The starting design is a nanobody of 119 residues, modelled against a FeoA family protein from Intrasporangium calvum.

Target sequence: MNLIGLTRRSQPDTQPPAGSDHPSAPTPGSDRSPTLARHPLGSTVVLATPRLGTAAIRRLGELGLRSGTEVVILHRTAGRGRVIATGTTRIALDRATLDAWPAEVAR

Starting binder sequence: QVKLQESGGGLVQPGESLTLSCAVSVRIDSFFVFGWYRQAPGKQREMVASIDGAGITYYLDSVKGRFTVSRDNTKNTVKLQMNSLKPEDTAIYYCNAILLRGGRAEKYWGQGTQVTVSS

Residues are numbered sequentially along each chain, not by an antibody scheme. Every structure and effect described here comes from computational prediction, not from measurement.

The binder rests on the target's loop at Arg66 and Ser67, using Val33 of CDR1, Met47 of the framework, and Asp52 and Tyr58 of CDR2. Its CDR3 lies along the target strand carrying Glu104 and Val105, held by backbone hydrogen bonds, while the binder's Lys107 forms a salt bridge with the target's Glu70. Each design is compared with the parent sequence, meaning the best one so far.

## Design 1: positions 98, 102 and 104

With valine in place of Ile98, proline in place of Gly102 and tyrosine in place of Arg104, the binder is predicted to bind far more loosely, and no reliable pose emerges. In the parent, Ile98 packs against the target's Gly68, and the backbone of Arg104 bonds to the target's Glu104. Proline may distort this stretch of CDR3, though the substitutions cannot be separated. The parent stays.

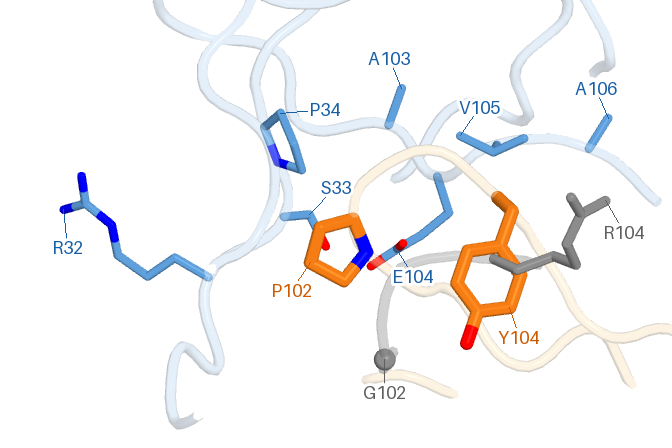
Binder Tyr104 and Pro102 near target Glu104 and Val105, with old side chains gray, new ones orange and target residues blue. Each close-up shows one of several predicted models, with close polar atoms joined by dashes; the text goes by what most predictions agree on, which may be fewer bonds.

## Design 2: positions 33 and 54

The model indicates that isoleucine in place of Val33, with tyrosine in place of Ala54, strengthens the interface. Ile33 keeps the contact with the target's Ser67, and Tyr54 packs against the target's Thr49, which alanine hardly reaches. The added surface plausibly outweighs the loss of binder Asp52's packing on Ser67 and binder Tyr58's hydrogen bond to the target's Ile57 backbone. Both substitutions are carried forward.

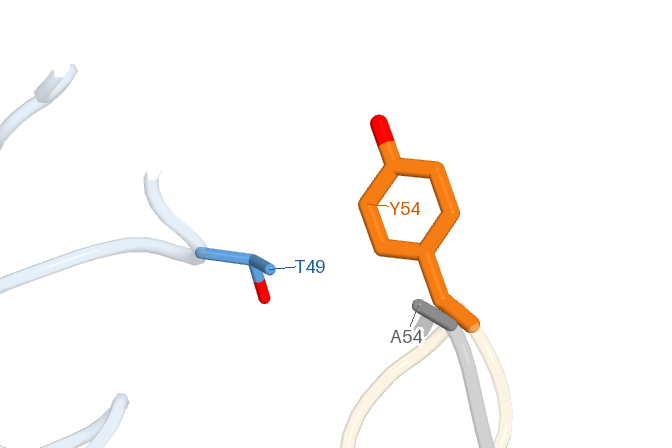
Tyrosine in place of binder Ala54, beside target Thr49.

## Design 3: positions 52, 102 and 103

Serine in place of Asp52, asparagine in place of Gly102 and lysine in place of Gly103 are predicted to reduce binding sharply. The complex cannot be placed with confidence. The parent's Asp52 hydrogen-bonds to the target's Thr49, and its Gly103 backbone to the target's Glu104. A shorter, uncharged serine or a less flexible loop could be responsible. None is kept.

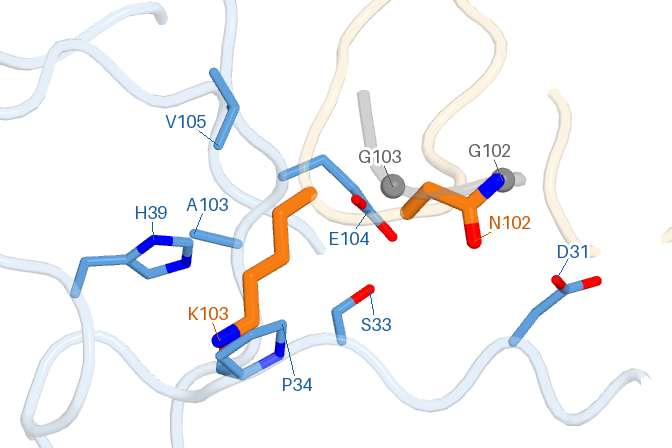
Binder Lys103 and Asn102 near target Asp31, Glu104 and Val105.

## Design 4: position 107

Asparagine in place of Lys107 is predicted to be highly detrimental, leaving no dependable pose. Asparagine is short and neutral, so it cannot reproduce lysine's salt bridge with the target's Glu70. As the only substitution, it suggests that this charge pair anchors the interface. Lysine stays.

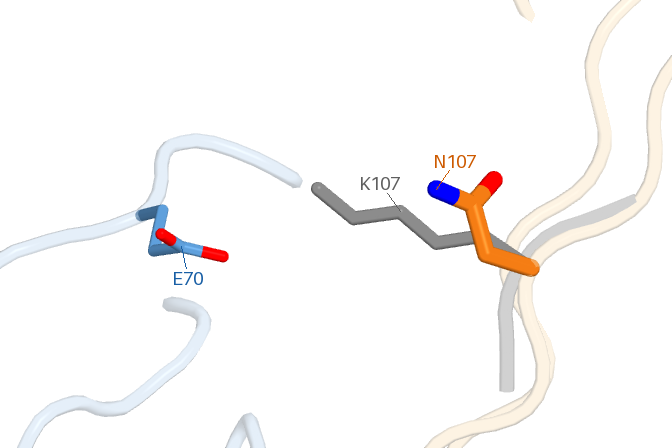
Asparagine in place of binder Lys107, beside target Glu70.

## Design 5: position 101

With glycine in place of Arg101, the binder is predicted to bind more tightly. Arginine only grazes the target's Glu104, despite their opposite charges, whereas glycine hydrogen-bonds to it through the backbone. Glycine's flexibility probably lets the loop settle closer. The pose shifts: binder Ile33 gains the target's Gly68, binder Arg104 bonds to the target's Arg107 backbone, and binder Leu100 leaves the target's Val46. This becomes the parent sequence.

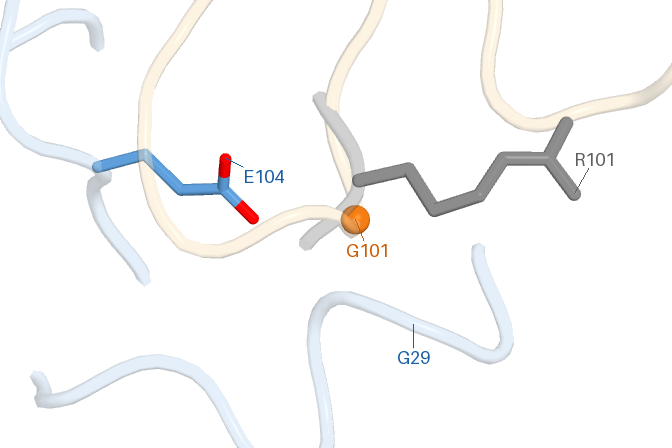
Glycine in place of binder Arg101, near target Gly29 and Glu104.

## Design 6: positions 33, 54 and 58

In the model, asparagine in place of Ile33, methionine in place of Tyr54 and aspartate in place of Tyr58 greatly weaken the interface, and no convincing pose remains. The original side chains pack against the target's Ser67 and Gly68, Thr49, and Gly61 and Arg66, respectively. Removing both rings and making position 33 polar probably sacrifices too much packing. The parent is retained.

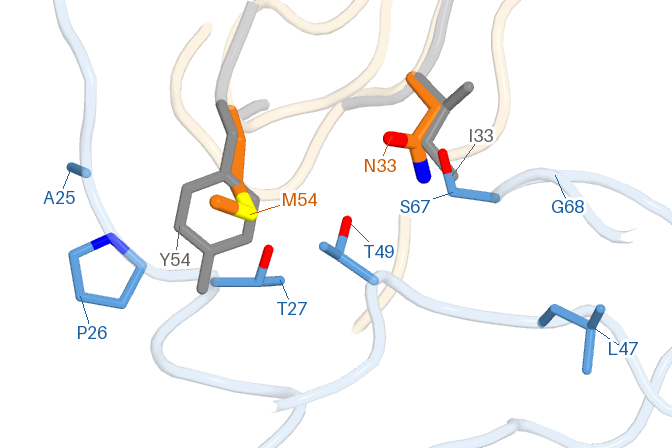
Binder Met54 and Asn33 near target Thr49, Ser67 and Gly68.

## Design 7: position 52

Tyrosine in place of Asp52 reduces predicted binding severely, and the pose becomes uncertain. The parent's compact carboxylate hydrogen-bonds to the target's Thr49 and Ser67. A bulky ring probably cannot fit there or offer the same bonding geometry. Aspartate stays.

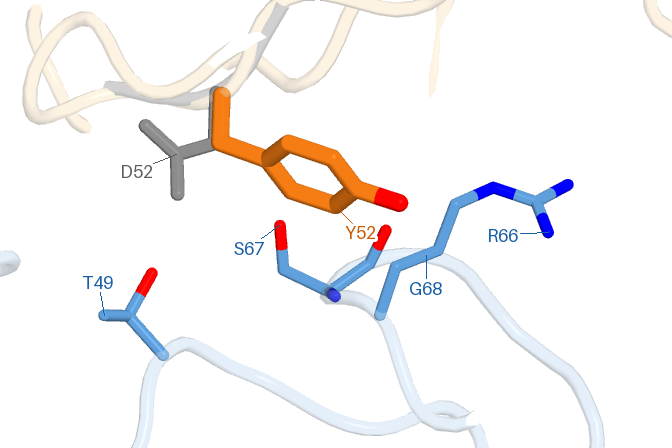
Tyrosine in place of binder Asp52, near target Thr49 and Ser67.

## Design 8: positions 33, 50 and 103

Valine in place of Ile33, alanine in place of Ser50 and leucine in place of Gly103 are expected to harm binding greatly. No trustworthy pose is found. Valine is tolerated in the starting design, and Ser50 only brushes the target's Arg66, so suspicion falls on leucine, which may disturb the backbone bond to the target's Glu104. That inference is not tested separately, and all are dropped.

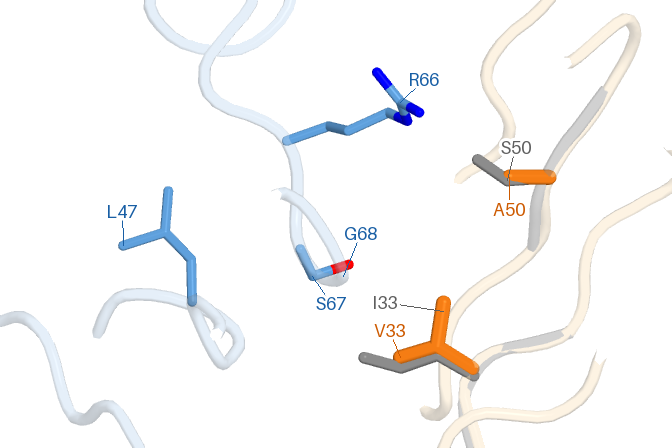
Binder Val33 and Ala50 near target Arg66, Ser67 and Gly68.

## Design 9: positions 33, 57 and 104

With proline in place of Ile33, histidine in place of Thr57 and asparagine in place of Arg104, the modelled binding is much looser, with no well-defined pose. Thr57 hardly meets the target, but Ile33 covers the target's Ser67 and Gly68, and Arg104 engages the target's Glu104 and Arg107. Proline may reshape CDR1, while asparagine lacks arginine's reach. The parent stands.

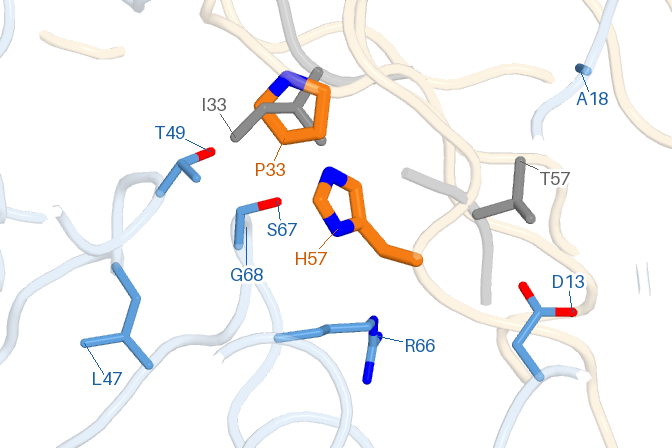
Binder Pro33 and His57, with target Thr49, Arg66, Ser67 and Gly68.

## Design 10: positions 31, 104 and 107

The model finds that serine in place of Phe31, lysine in place of Arg104 and arginine in place of Lys107 strengthen the interface. Ser31 gives up packing on the target's Pro28 and Gly29. Lys104 keeps the backbone bond to the target's Glu104 and packs on the target's Arg107, though it no longer hydrogen-bonds there. The binder's new Arg107 preserves the salt bridge with the target's Glu70.

The gain may come from a shift in pose. Binder Tyr54 now bonds to the target's Asp31, binder Gly102 bonds through its backbone to the target's Glu104, and binder Leu100 moves from Glu104 to the target's Ser30. No single substitution can be credited, and all are carried forward.

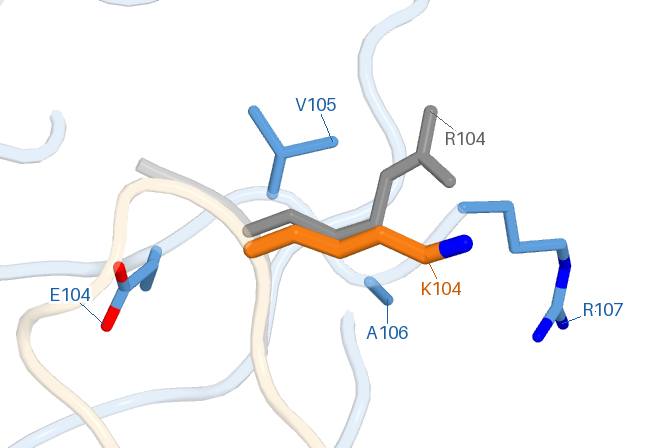
Lysine in place of binder Arg104, beside target Glu104 to Arg107.

## Design 11: position 50

Tyrosine in place of Ser50 is predicted to reduce binding greatly. Serine sits at the edge of the target's Arg66, whereas tyrosine packs on the target's Leu74 and His75 and hydrogen-bonds to the latter. These contacts belong to a different pose, which suggests that the original arrangement has no room for the ring. Serine stays.

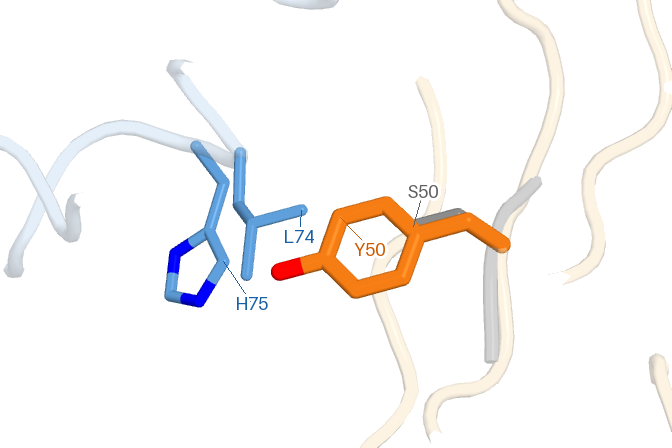
Tyrosine in place of binder Ser50, with target Leu74 and His75.

## Design 12: positions 33, 54 and 101

Valine in place of Ile33, glycine in place of Tyr54 and arginine in place of Gly101 are predicted to be strongly detrimental. Valine no longer reaches the target's Gly68, glycine abandons the target's Asp31 and Thr49, and arginine loses the backbone bond to the target's Glu104. As the pose shifts, binder Gly102 loses that bond too. The losses probably compound, and the parent is kept.

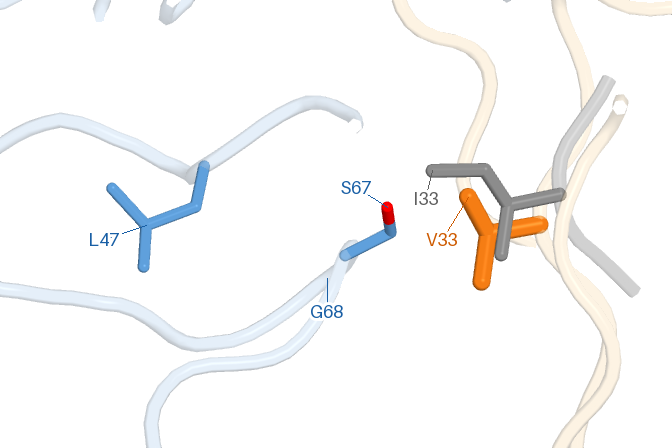
Valine in place of binder Ile33, near target Ser67 and Gly68.

## Design 13: positions 31, 98 and 101

With alanine in place of Ser31, glycine in place of Ile98 and arginine in place of Gly101, the binder is expected to bind much more loosely, and its placement is unresolved. Ser31 has little contact to lose. However, glycine removes the side chain that packs on the target's Gly68, and arginine reverses the favorable substitution of design 5. None is adopted.

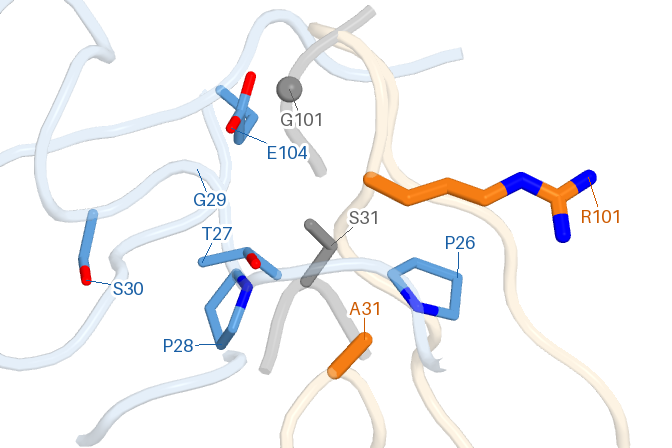
Binder Arg101 and Ala31 near target Thr27, Gly29 and Glu104.

## Design 14: positions 31 and 103

According to the model, tyrosine in place of Ser31 and isoleucine in place of Gly103 weaken the interface. Tyr31 gains packing on the target's Gly29, but Ile103 and binder Lys104 lose their backbone bonds to the target's Glu104. Binder Tyr54 also releases the target's Asp31. A branched side chain may suit this CDR3 turn poorly, and the ring's new contact apparently does not compensate. The parent remains.

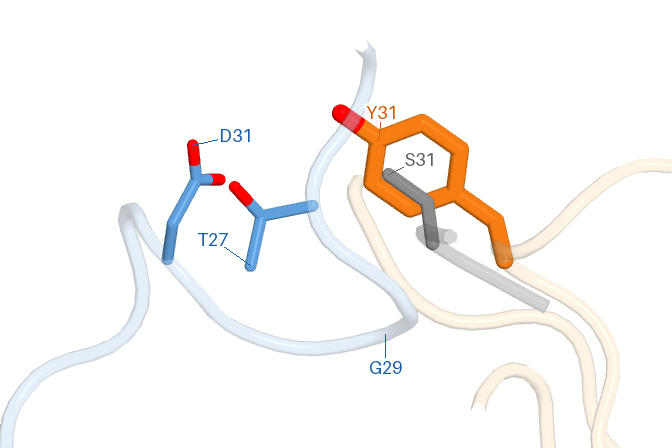
Tyrosine in place of binder Ser31, near target Thr27, Gly29 and Asp31.

## Design 15: positions 30, 54 and 104

Glycine in place of Ser30, isoleucine in place of Tyr54 and asparagine in place of Lys104 reduce predicted binding. The pose shifts, and Gly30 loses a faint contact with the target's Thr27. Ile54 still packs on the target's Thr49 but has no hydroxyl for the target's Asp31. Asn104 loses both the backbone bond to the target's Glu104 and the packing on the target's Arg107, consistent with a need for length here. The parent is unchanged.

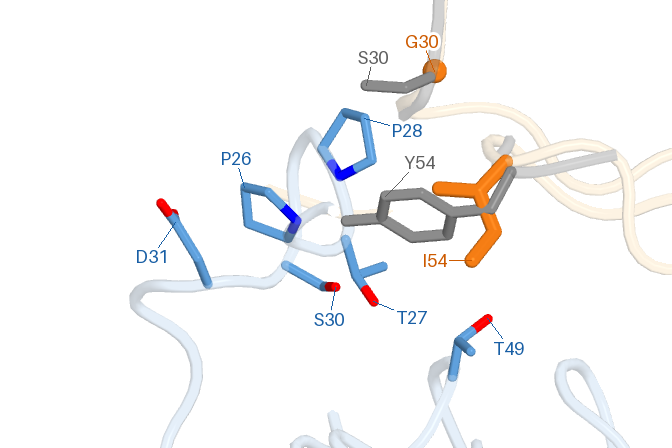
Binder Ile54 and Gly30 near target Thr27, Asp31 and Thr49.

## Design 16: positions 101 and 104

Serine in place of Gly101, with arginine in place of Lys104, is expected to be detrimental to binding. Both positions lose their backbone bonds to the target's Glu104, although arginine still packs on the target's Arg107. Since arginine makes that bond in earlier designs, serine is the likelier cause, hinting that even a small side chain hinders position 101. Neither is kept.

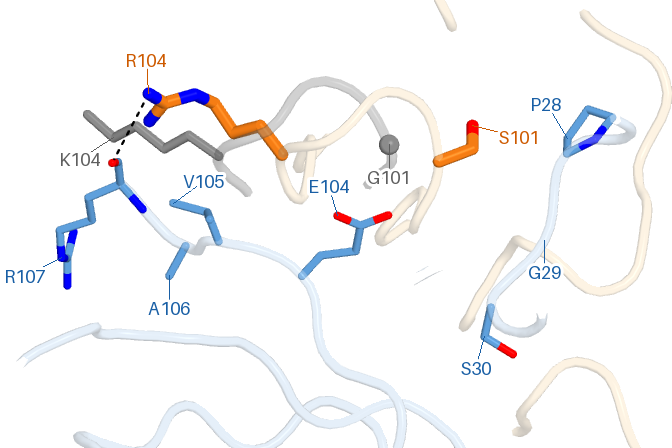
Binder Arg104 and Ser101 near target Gly29, Glu104 and Arg107.

## Design 17: position 28

With leucine in place of Ile28, the binder is predicted to bind about as before. Neither of these similar hydrophobic residues makes steady contact with the target. Binder Leu100 picks up packing on the target's Glu104, without evident benefit. The parent keeps isoleucine.

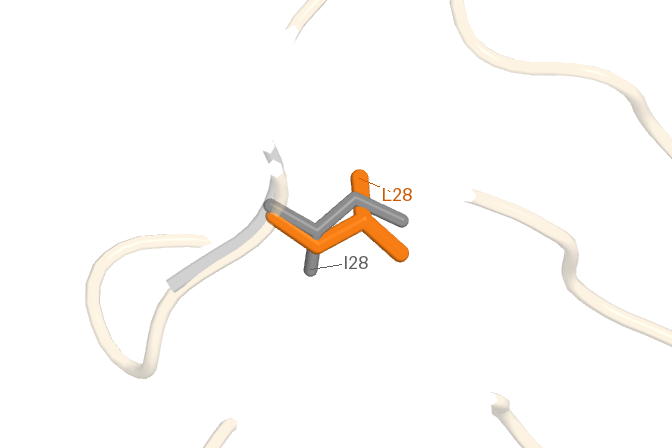
Leucine in place of binder Ile28, with no target residue close enough to draw.

## Design 18: positions 29, 52 and 104

The model suggests that serine in place of Asp29, serine in place of Asp52 and asparagine in place of Lys104 weaken the interface drastically, yielding no credible pose. Asp29 only skims the target's Thr27. The likelier costs lie with Asp52, which bonds to the target's Thr49, and Lys104, which engages the target's Glu104 and Arg107. All are discarded.

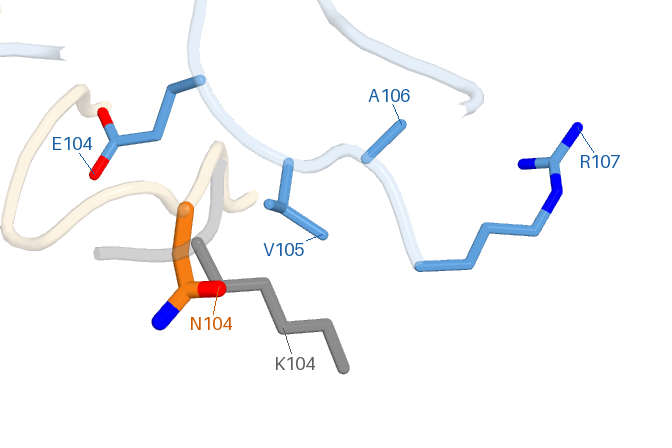
Asparagine in place of binder Lys104, beside target Glu104 to Arg107.

## What the target asks of a binder

Design 10 is the best overall, with a confidently modelled interface and far better predicted binding than the start. It carries the new residues Ser31, Ile33, Tyr54, Gly101, Lys104 and Arg107.

Final binder sequence: QVKLQESGGGLVQPGESLTLSCAVSVRIDSSFIFGWYRQAPGKQREMVASIDGYGITYYLDSVKGRFTVSRDNTKNTVKLQMNSLKPEDTAIYYCNAILLGGGKAERYWGQGTQVTVSS

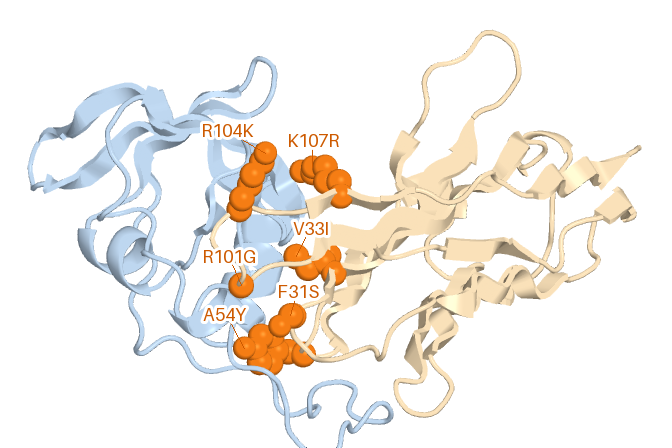
The whole complex, with the target pale blue, the binder pale orange and side chains that differ from the start as orange spheres.

The predictions favor a CDR3 that presents its backbone to the target's Glu104 and Val105, with glycines at binder positions 101 to 103 followed by a long side chain at 104 and Ala105. They also favor lysine or arginine at binder position 107, opposite the target's Glu70, and aspartate at 52, bonded to the target's Thr49.

Around these anchors, the favored binder packs Ile33 and Ile98 against the target's Gly68, Ile56 against Ile57, and Leu100 against Ser30 and Ala48. Its Tyr54 combines packing on the target's Thr49 with a hydrogen bond to Asp31, while its Tyr37, Met47 and Tyr58 surround the target's Arg66.

Single substitutions give the clearest predicted warnings: avoid tyrosine at binder positions 50 and 52, arginine at 101, and a short neutral residue at 107. Combined substitutions argue, less directly, against side chains at 102 and 103 and against shortening 54 or 104.